Side-chain replacements in an antibody against the SCA7 domain of Ataxin-7-like protein 2

One glutamine, in a loop just beyond a helix, stood out on the SCA7 domain of human Ataxin-7-like protein 2: two heavy-chain loops of the starting antibody Fv converged on it. Every structure described here, and every gain, loss or tie, was computed rather than measured.

Target sequence: RKMARKECDLNRQCGVINPETKKICTRLLTCKIHSVHQRREVQGRAKDFDVLVAELKANSRKGESPKE

Starting antibody: VH: QVQLVESGGGVVRPGRSLRLSCAASGFTFRYYNMNWVRQAPGKGLEWVAYITSASSTIYYRDSVKGRFTISRDDSKNTLYLQMNSLRTEDTAVYYCARVRIIYLSGSIYALAMDVWGLGTTVTVSS VL: DIVMTQSPLSLSVTPGEPASISCRSSQSLLVFEDYYSLDWYLQKPGHSPQLLIYLASNRASGVPDRFSGSGSGTEYTLKISRVEAEDVGVYYCMQGLHISLTFGQGTKLEIK

Structure prediction before any mutation:
Amino acid sequence: RKMARKECDLNRQCGVINPETKKICTRLLTCKIHSVHQRREVQGRAKDFDVLVAELKANSRKGESPKE
Amino acid sequence: QVQLVESGGGVVRPGRSLRLSCAASGFTFRYYNMNWVRQAPGKGLEWVAYITSASSTIYYRDSVKGRFTISRDDSKNTLYLQMNSLRTEDTAVYYCARVRIIYLSGSIYALAMDVWGLGTTVTVSS
Amino acid sequence: DIVMTQSPLSLSVTPGEPASISCRSSQSLLVFEDYYSLDWYLQKPGHSPQLLIYLASNRASGVPDRFSGSGSGTEYTLKISRVEAEDVGVYYCMQGLHISLTFGQGTKLEIK
């Protein structure tokens, strides 16, 4: 039985490539391995990195802001 | 339109230095890895140096390591190759090439040089 | 380094006839599953190289469908179904598996 494999989601994940292993970093946009500069220059994100980070952080706060 | 234009080639004596420039236009330069590839007169293609976006990783062919330095200035959309201690065997047309990342399943990638510059000629002779 | 070997090194073809160029690598170019990191480039006389085929079989943008690539493992082929005068030039295979990119020797295509 074939294990399901996920493609790297460049809008949620770090995305920095490793030329030695041919692998793409699959940590979140807030990755602690790769510098902000490296993560900002990843090719193929749908929006600017900083916008995507802001969206990721807003999603993690879901339900924190009470309604008036 | 997407374009790469090299400059800075010339005729120099062995032991001298040259700095090549590659001006990029028509695309977002800072997102692309870049190569220098050279071609000696009447010969085939030979990879020289590679630099990633963000300048985080740099590789050189062994025969130029320690003599050549690849760099980039993303604010000027320009790639550079500083060539020191030039030898006659460095005589070639030098091309810059844009590297496209092809994202594959399994979190793996491949590279292709999808845009090449016009080339600049370096002649090293006594 | 991965050694890339092309054959033939020179090819003379009558317009309208097919052409085939072979490329062999000193080790498998398998990246993952069915992906092989083998590219083909054409350098027309007096011009810089241009990408024809990437990942063994994918045509680059604007490349006519008379060009096709195939192969796996250590053996690859570029085919031109009907050679045209504009196809004249030197064809290079290249491995992109290692960052120390290596090219074949080139195959010069001429028109008879």

Numbering runs sequentially along each chain, without an antibody numbering scheme. The glutamine was target Q43. The site also included a helix bearing H37, Q38 and E41, strands bearing I17, K22, K23 and I24, and a basic stretch around R5. Each variant was built from the best design so far.

1. Heavy-chain S53A, I108F and Y109A gave better predicted binding than the start. In CDR-H3, alanine 109 gave up the tyrosine's contacts with target N18 and K23, but still lay against I17 and I24 and kept its main-chain hydrogen bond with K22, suggesting that the ring was dispensable. Phenylalanine covered the same target lysines as isoleucine, while alanine 53 lost a hydrogen bond to the target E41 backbone. These contacts did not explain the gain. All three replacements were carried forward.

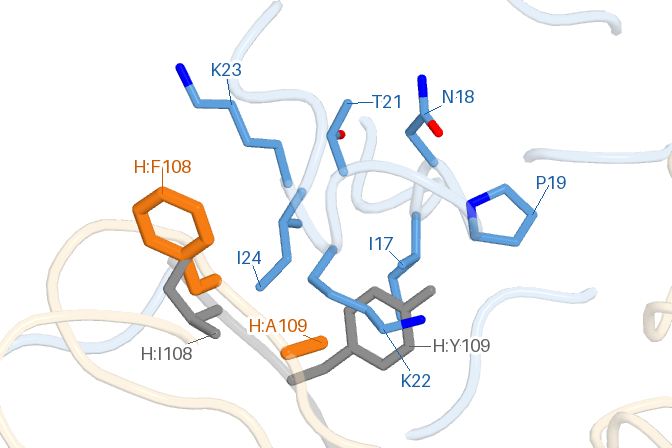
Heavy-chain Y109A and I108F beside target I17, K22, K23 and I24, with old side chains gray, new ones orange and target residues blue. Each close-up shows one of several predicted models, with close polar atoms joined by dashes; a bond that most other predictions lack is treated as absent in the text.

2. Once heavy-chain R30H and S107Y and light-chain G96E were in the sequence, predicted affinity was lower. Histidine hydrogen-bonded to target E41 but lacked arginine's salt bridge, and tyrosine leaned on target K23 without serine's main-chain bond to I24. These losses may have outweighed the glutamate's new salt bridge with target K22. The variant was dropped.

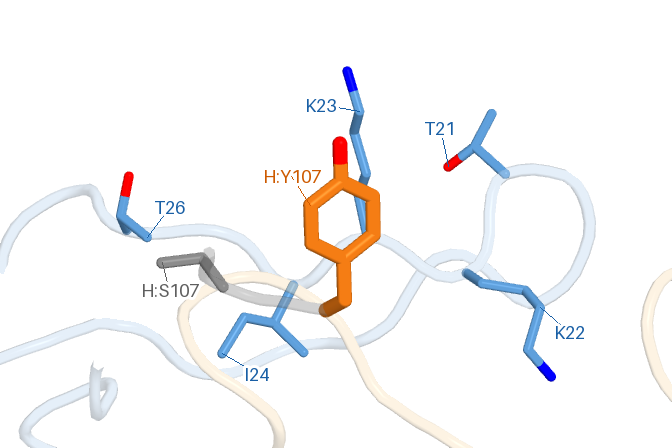
Heavy-chain S107Y beside target K22, K23 and I24.

3. The variant with heavy-chain A53S and S105R and light-chain Y35N was set against the best design so far, and its modelled binding was indistinguishable. Serine regained the bond to the target E41 backbone, asparagine lost tyrosine's contact with target R1, and arginine only grazed target R5 and E7. Small effects may have cancelled, and nothing was kept.

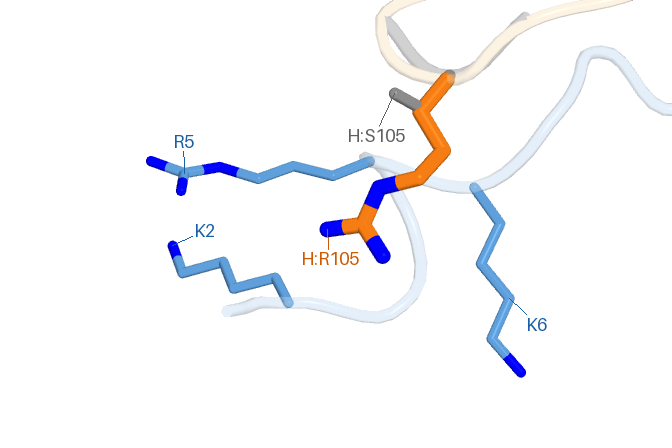
Heavy-chain S105R near target K2, R5 and K6.

4. Heavy-chain R30H, A54R and S56Q seemed to hurt predicted binding badly and were discarded. Previously, arginine 30 had paired with target E41, while the small alanine and serine of CDR-H2 sat against the helix around target Q38. The variant could not be placed reliably, so crowding by the longer side chains was only a possible explanation.

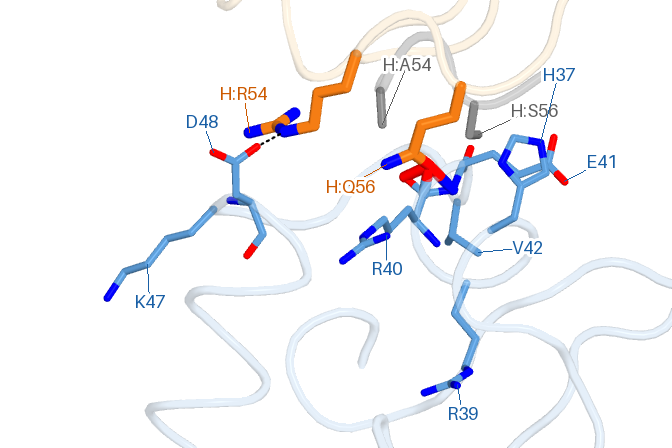
Heavy-chain S56Q and A54R near target H37, R40 and E41, with the old binder laid onto the new pose.

5. With heavy-chain S105P, S107G and F108I, the modelled grip neither tightened nor loosened. Glycine preserved the bond with target I24, which required only main-chain atoms, and isoleucine took over phenylalanine's contacts with target K22 and K23. Proline found no lasting partner where serine had brushed target K6. The replacements were not retained.

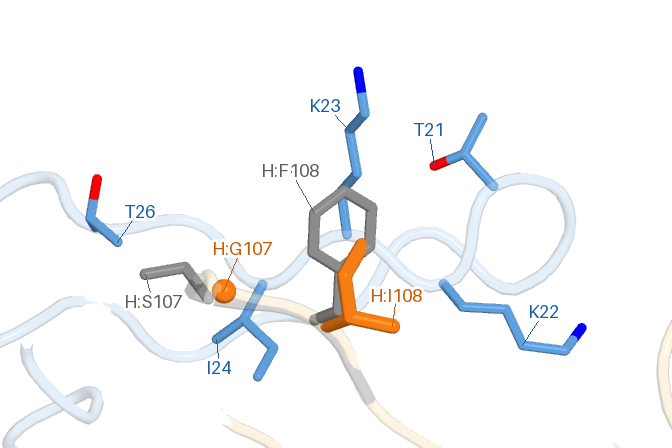
Heavy-chain F108I and S107G beside target K22, K23 and I24.

6. What light-chain Y35N, G96D and H98E did to predicted binding was leave it about as it was. Asparagine gave up the contact with target R1, aspartate bonded to target K22 through its own backbone, and position 98 stayed out of steady contact. Neither added acid formed a salt bridge, perhaps why a basic target did not reward them. None was kept.

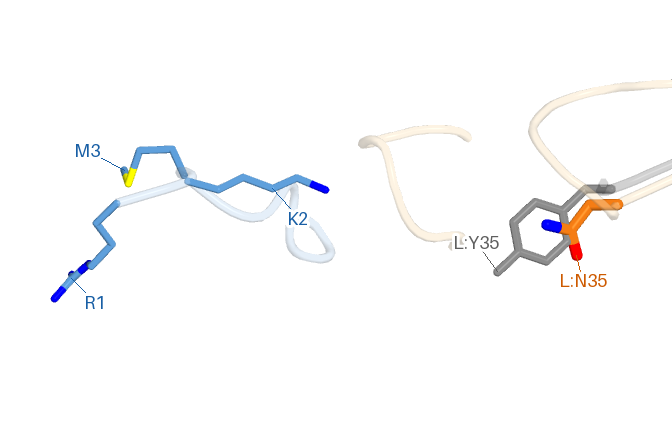
Light-chain Y35N near target R1, K2 and M3.

7. Heavy-chain Y31K, A53S and S105R were computed to be roughly equivalent to the best design so far. Lysine lost the ring's packing against target E41 and Q43, but kept its backbone bond to Q43 and reached the target R40 backbone, possibly in compensation. Serine and arginine made only glancing contacts. The variant was set aside.

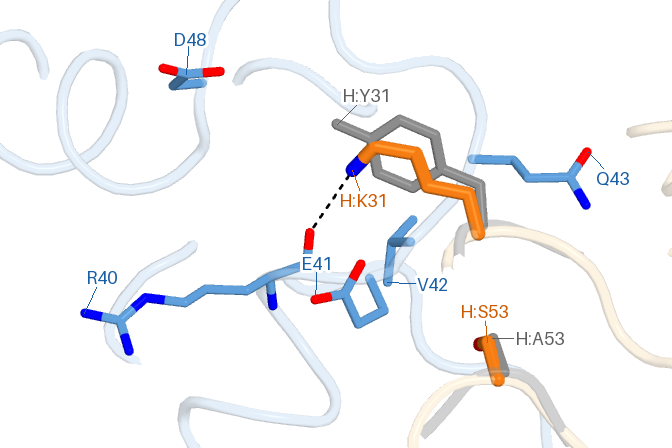
Heavy-chain Y31K and A53S beside target R40, E41 and Q43.

8. Once heavy-chain R30W and Y103H and light-chain E33D were introduced, expected affinity was far lower. Arginine had supplied the salt bridge to target E41, and tyrosine had rested on target L10 and I24 while bonding to the Q43 backbone. The glutamate had hardly touched the target. No trustworthy pose emerged, so the damage could not be traced to one replacement, and all were rejected.

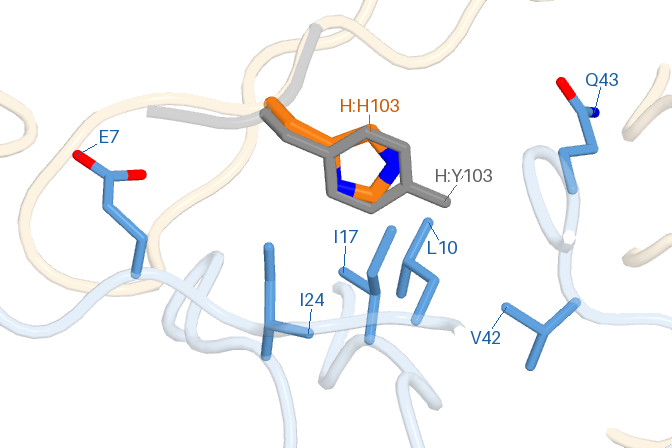
Heavy-chain Y103H among target L10, I17, I24 and Q43.

9. Set against the best design so far, the heavy-chain Y31N, S56T and S105Y variant was inferior in predicted binding. Threonine preserved serine's contacts with target Q38, and the new tyrosine reached target E7. However, asparagine lost the packing on target E41 and Q43, and backbone bonds from heavy-chain I101 to target Q43 and light-chain L97 to target K22 disappeared. Gains at the rim apparently did not cover these losses, and the variant was dropped.

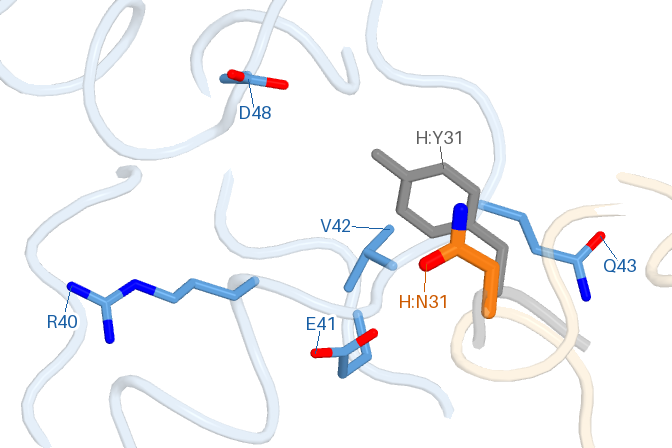
Heavy-chain Y31N beside target E41, V42 and Q43.

10. Heavy-chain Y32Q, I101Q and L104W appeared to hurt modelled binding and were not kept. Glutamine 32 exchanged packing on target Q43 for a hydrogen bond, while glutamine 101 kept target I17 but lost Q43. Tryptophan gained a contact with target R5. A polar amide may have suited the nonpolar target I17 less well than isoleucine did.

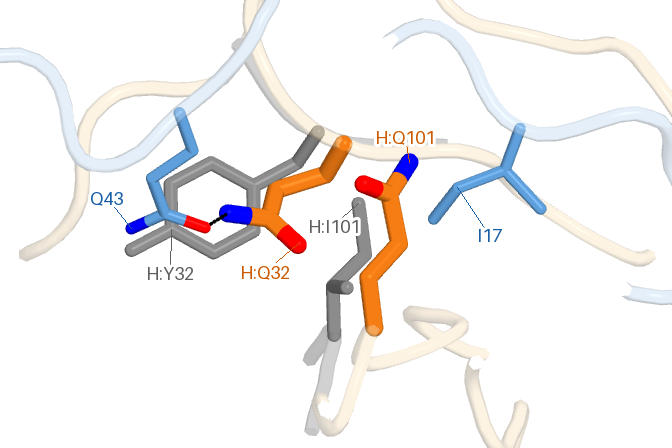
Heavy-chain I101Q and Y32Q beside target I17 and Q43.

11. With heavy-chain Y103R and light-chain L97S and I99F, the predicted grip loosened. Each new residue reproduced its predecessor's contacts, including arginine on target L10 and I24. Nearby, though, heavy-chain Y31 and I101 lost their backbone bonds to target Q43. Laying a charge on a hydrophobic patch may also have been costly. The variant was discarded.

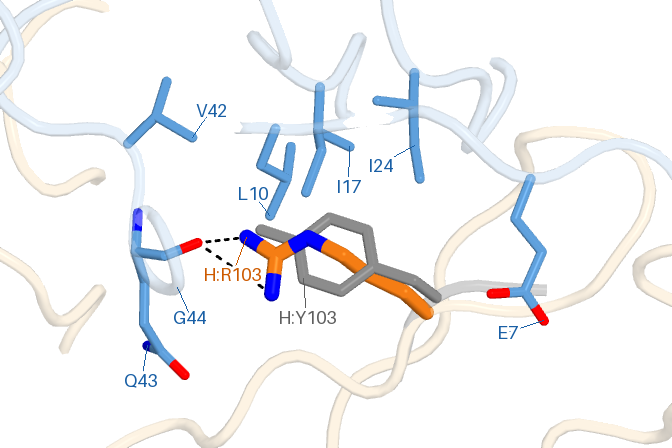
Heavy-chain Y103R among target L10, I17, I24 and Q43.

12. The effect of heavy-chain Y32S and I101Y with light-chain D34Y was to leave computed binding about the same. Positions 32 and 101 both let go of target Q43, although tyrosine 101 still covered target I17. Heavy-chain Y31 and Y103 also lost their bonds to target Q43, and the aspartate's salt bridge to target R1 vanished. New interactions, including a salt bridge from light-chain E33 to target R5, may have compensated. Nothing was carried forward.

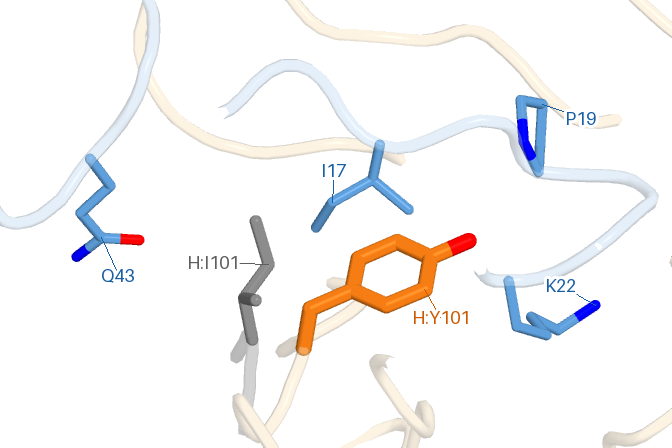
Heavy-chain I101Y beside target I17, P19, K22 and Q43.

13. Heavy-chain R100F, S105P and S107G were predicted to be worse than the best design so far and were dropped. Phenylalanine, like arginine, only skimmed target Q43, proline brushed target R5, and glycine kept the bond with target I24. The latter two replacements had been tolerated in variant 5, which cast suspicion on R100F, although its contacts offered no explanation.

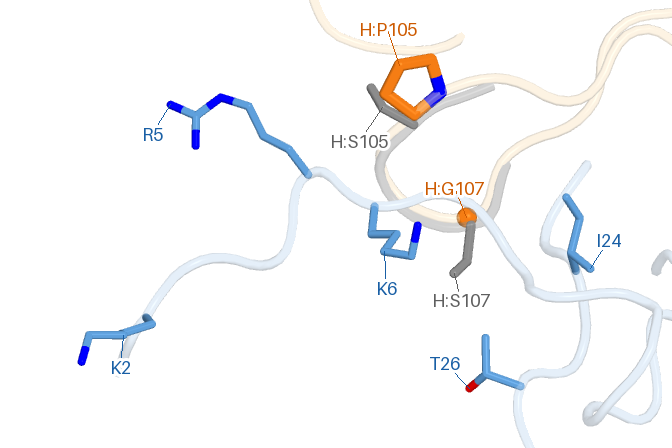
Heavy-chain S107G and S105P near target R5, K6 and I24.

14. Once heavy-chain S105P and F108I and light-chain V31L were in place, predicted affinity was higher. Proline settled against target R5, which also gained a salt bridge from light-chain E33. Isoleucine held target K23 but released K22, and leucine packed against that lysine where the shorter valine had scarcely reached. Both heavy-chain replacements had appeared in the neutral variant 5, so the leucine plausibly contributed, though it was never tested alone. All three were carried forward.

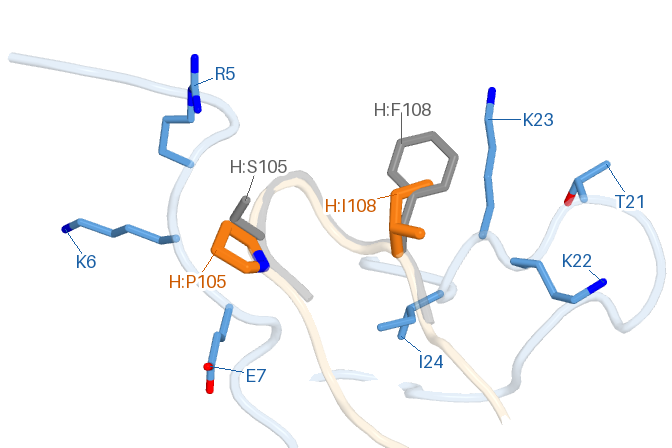
Heavy-chain F108I and S105P near target R5, K22 and K23.

15. The heavy-chain A53S, T57S and L111S variant was compared with the best design so far, and its modelled binding was superior. Serine 53 restored the hydrogen bond to the target E41 backbone, while serine 57 eased away from target P19 and serine 111 lost leucine's contact with target K22. The restored bond may have helped, but it had brought no net gain in variant 3, so the cause remained uncertain. All three were kept.

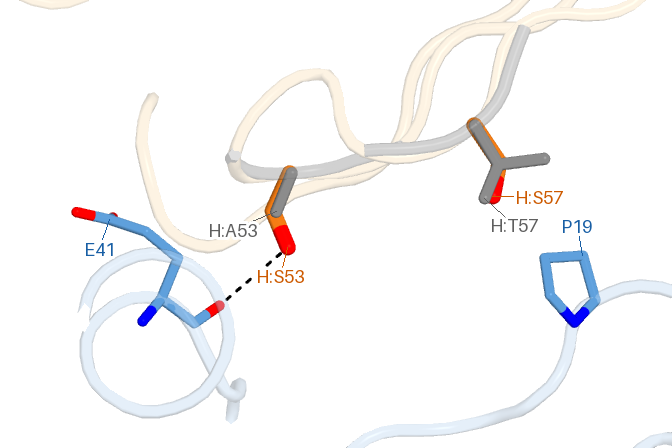
Heavy-chain A53S and T57S beside target P19 and E41.

Variant 15 was the best overall, with predicted binding far better than the start. It differed by heavy-chain T57S, S105P, Y109A and L111S and light-chain V31L, since heavy-chain positions 53 and 108 had returned to their starting residues.

Final antibody: VH: QVQLVESGGGVVRPGRSLRLSCAASGFTFRYYNMNWVRQAPGKGLEWVAYITSASSSIYYRDSVKGRFTISRDDSKNTLYLQMNSLRTEDTAVYYCARVRIIYLPGSIAASAMDVWGLGTTVTVSS VL: DIVMTQSPLSLSVTPGEPASISCRSSQSLLLFEDYYSLDWYLQKPGHSPQLLIYLASNRASGVPDRFSGSGSGTEYTLKISRVEAEDVGVYYCMQGLHISLTFGQGTKLEIK

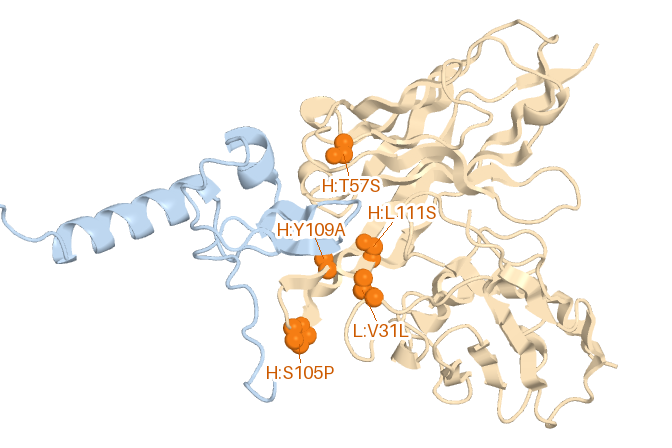
The whole final complex, with the target pale blue, the binder pale orange and side chains that differ from the start as orange spheres.

Because replacements always came in groups, preferences at single positions remained inferences. Around target Q43 and the hydrophobic L10, I17 and I24, the predictions favored aromatic or nonpolar side chains: heavy-chain Y31, Y32, I101 and Y103. Losing hydrogen bonds to target Q43 usually, though not always, accompanied weaker predicted binding. At the helix, they favored a positive heavy-chain R30 opposite target E41, with small residues at heavy-chain 53, 54 and 56.

Along the target strand from K22 to I24, heavy-chain 107 and 109 bonded through their backbones, and small side chains sufficed. The favored design laid nonpolar heavy-chain I108 and light-chain L31 against that strand's lysines, and met target R5 with heavy-chain P105 and acidic light-chain E33. The predictions argued against long side chains facing the helix, against giving up heavy-chain R30 or R100, and against more polar or charged replacements for heavy-chain I101 and Y103.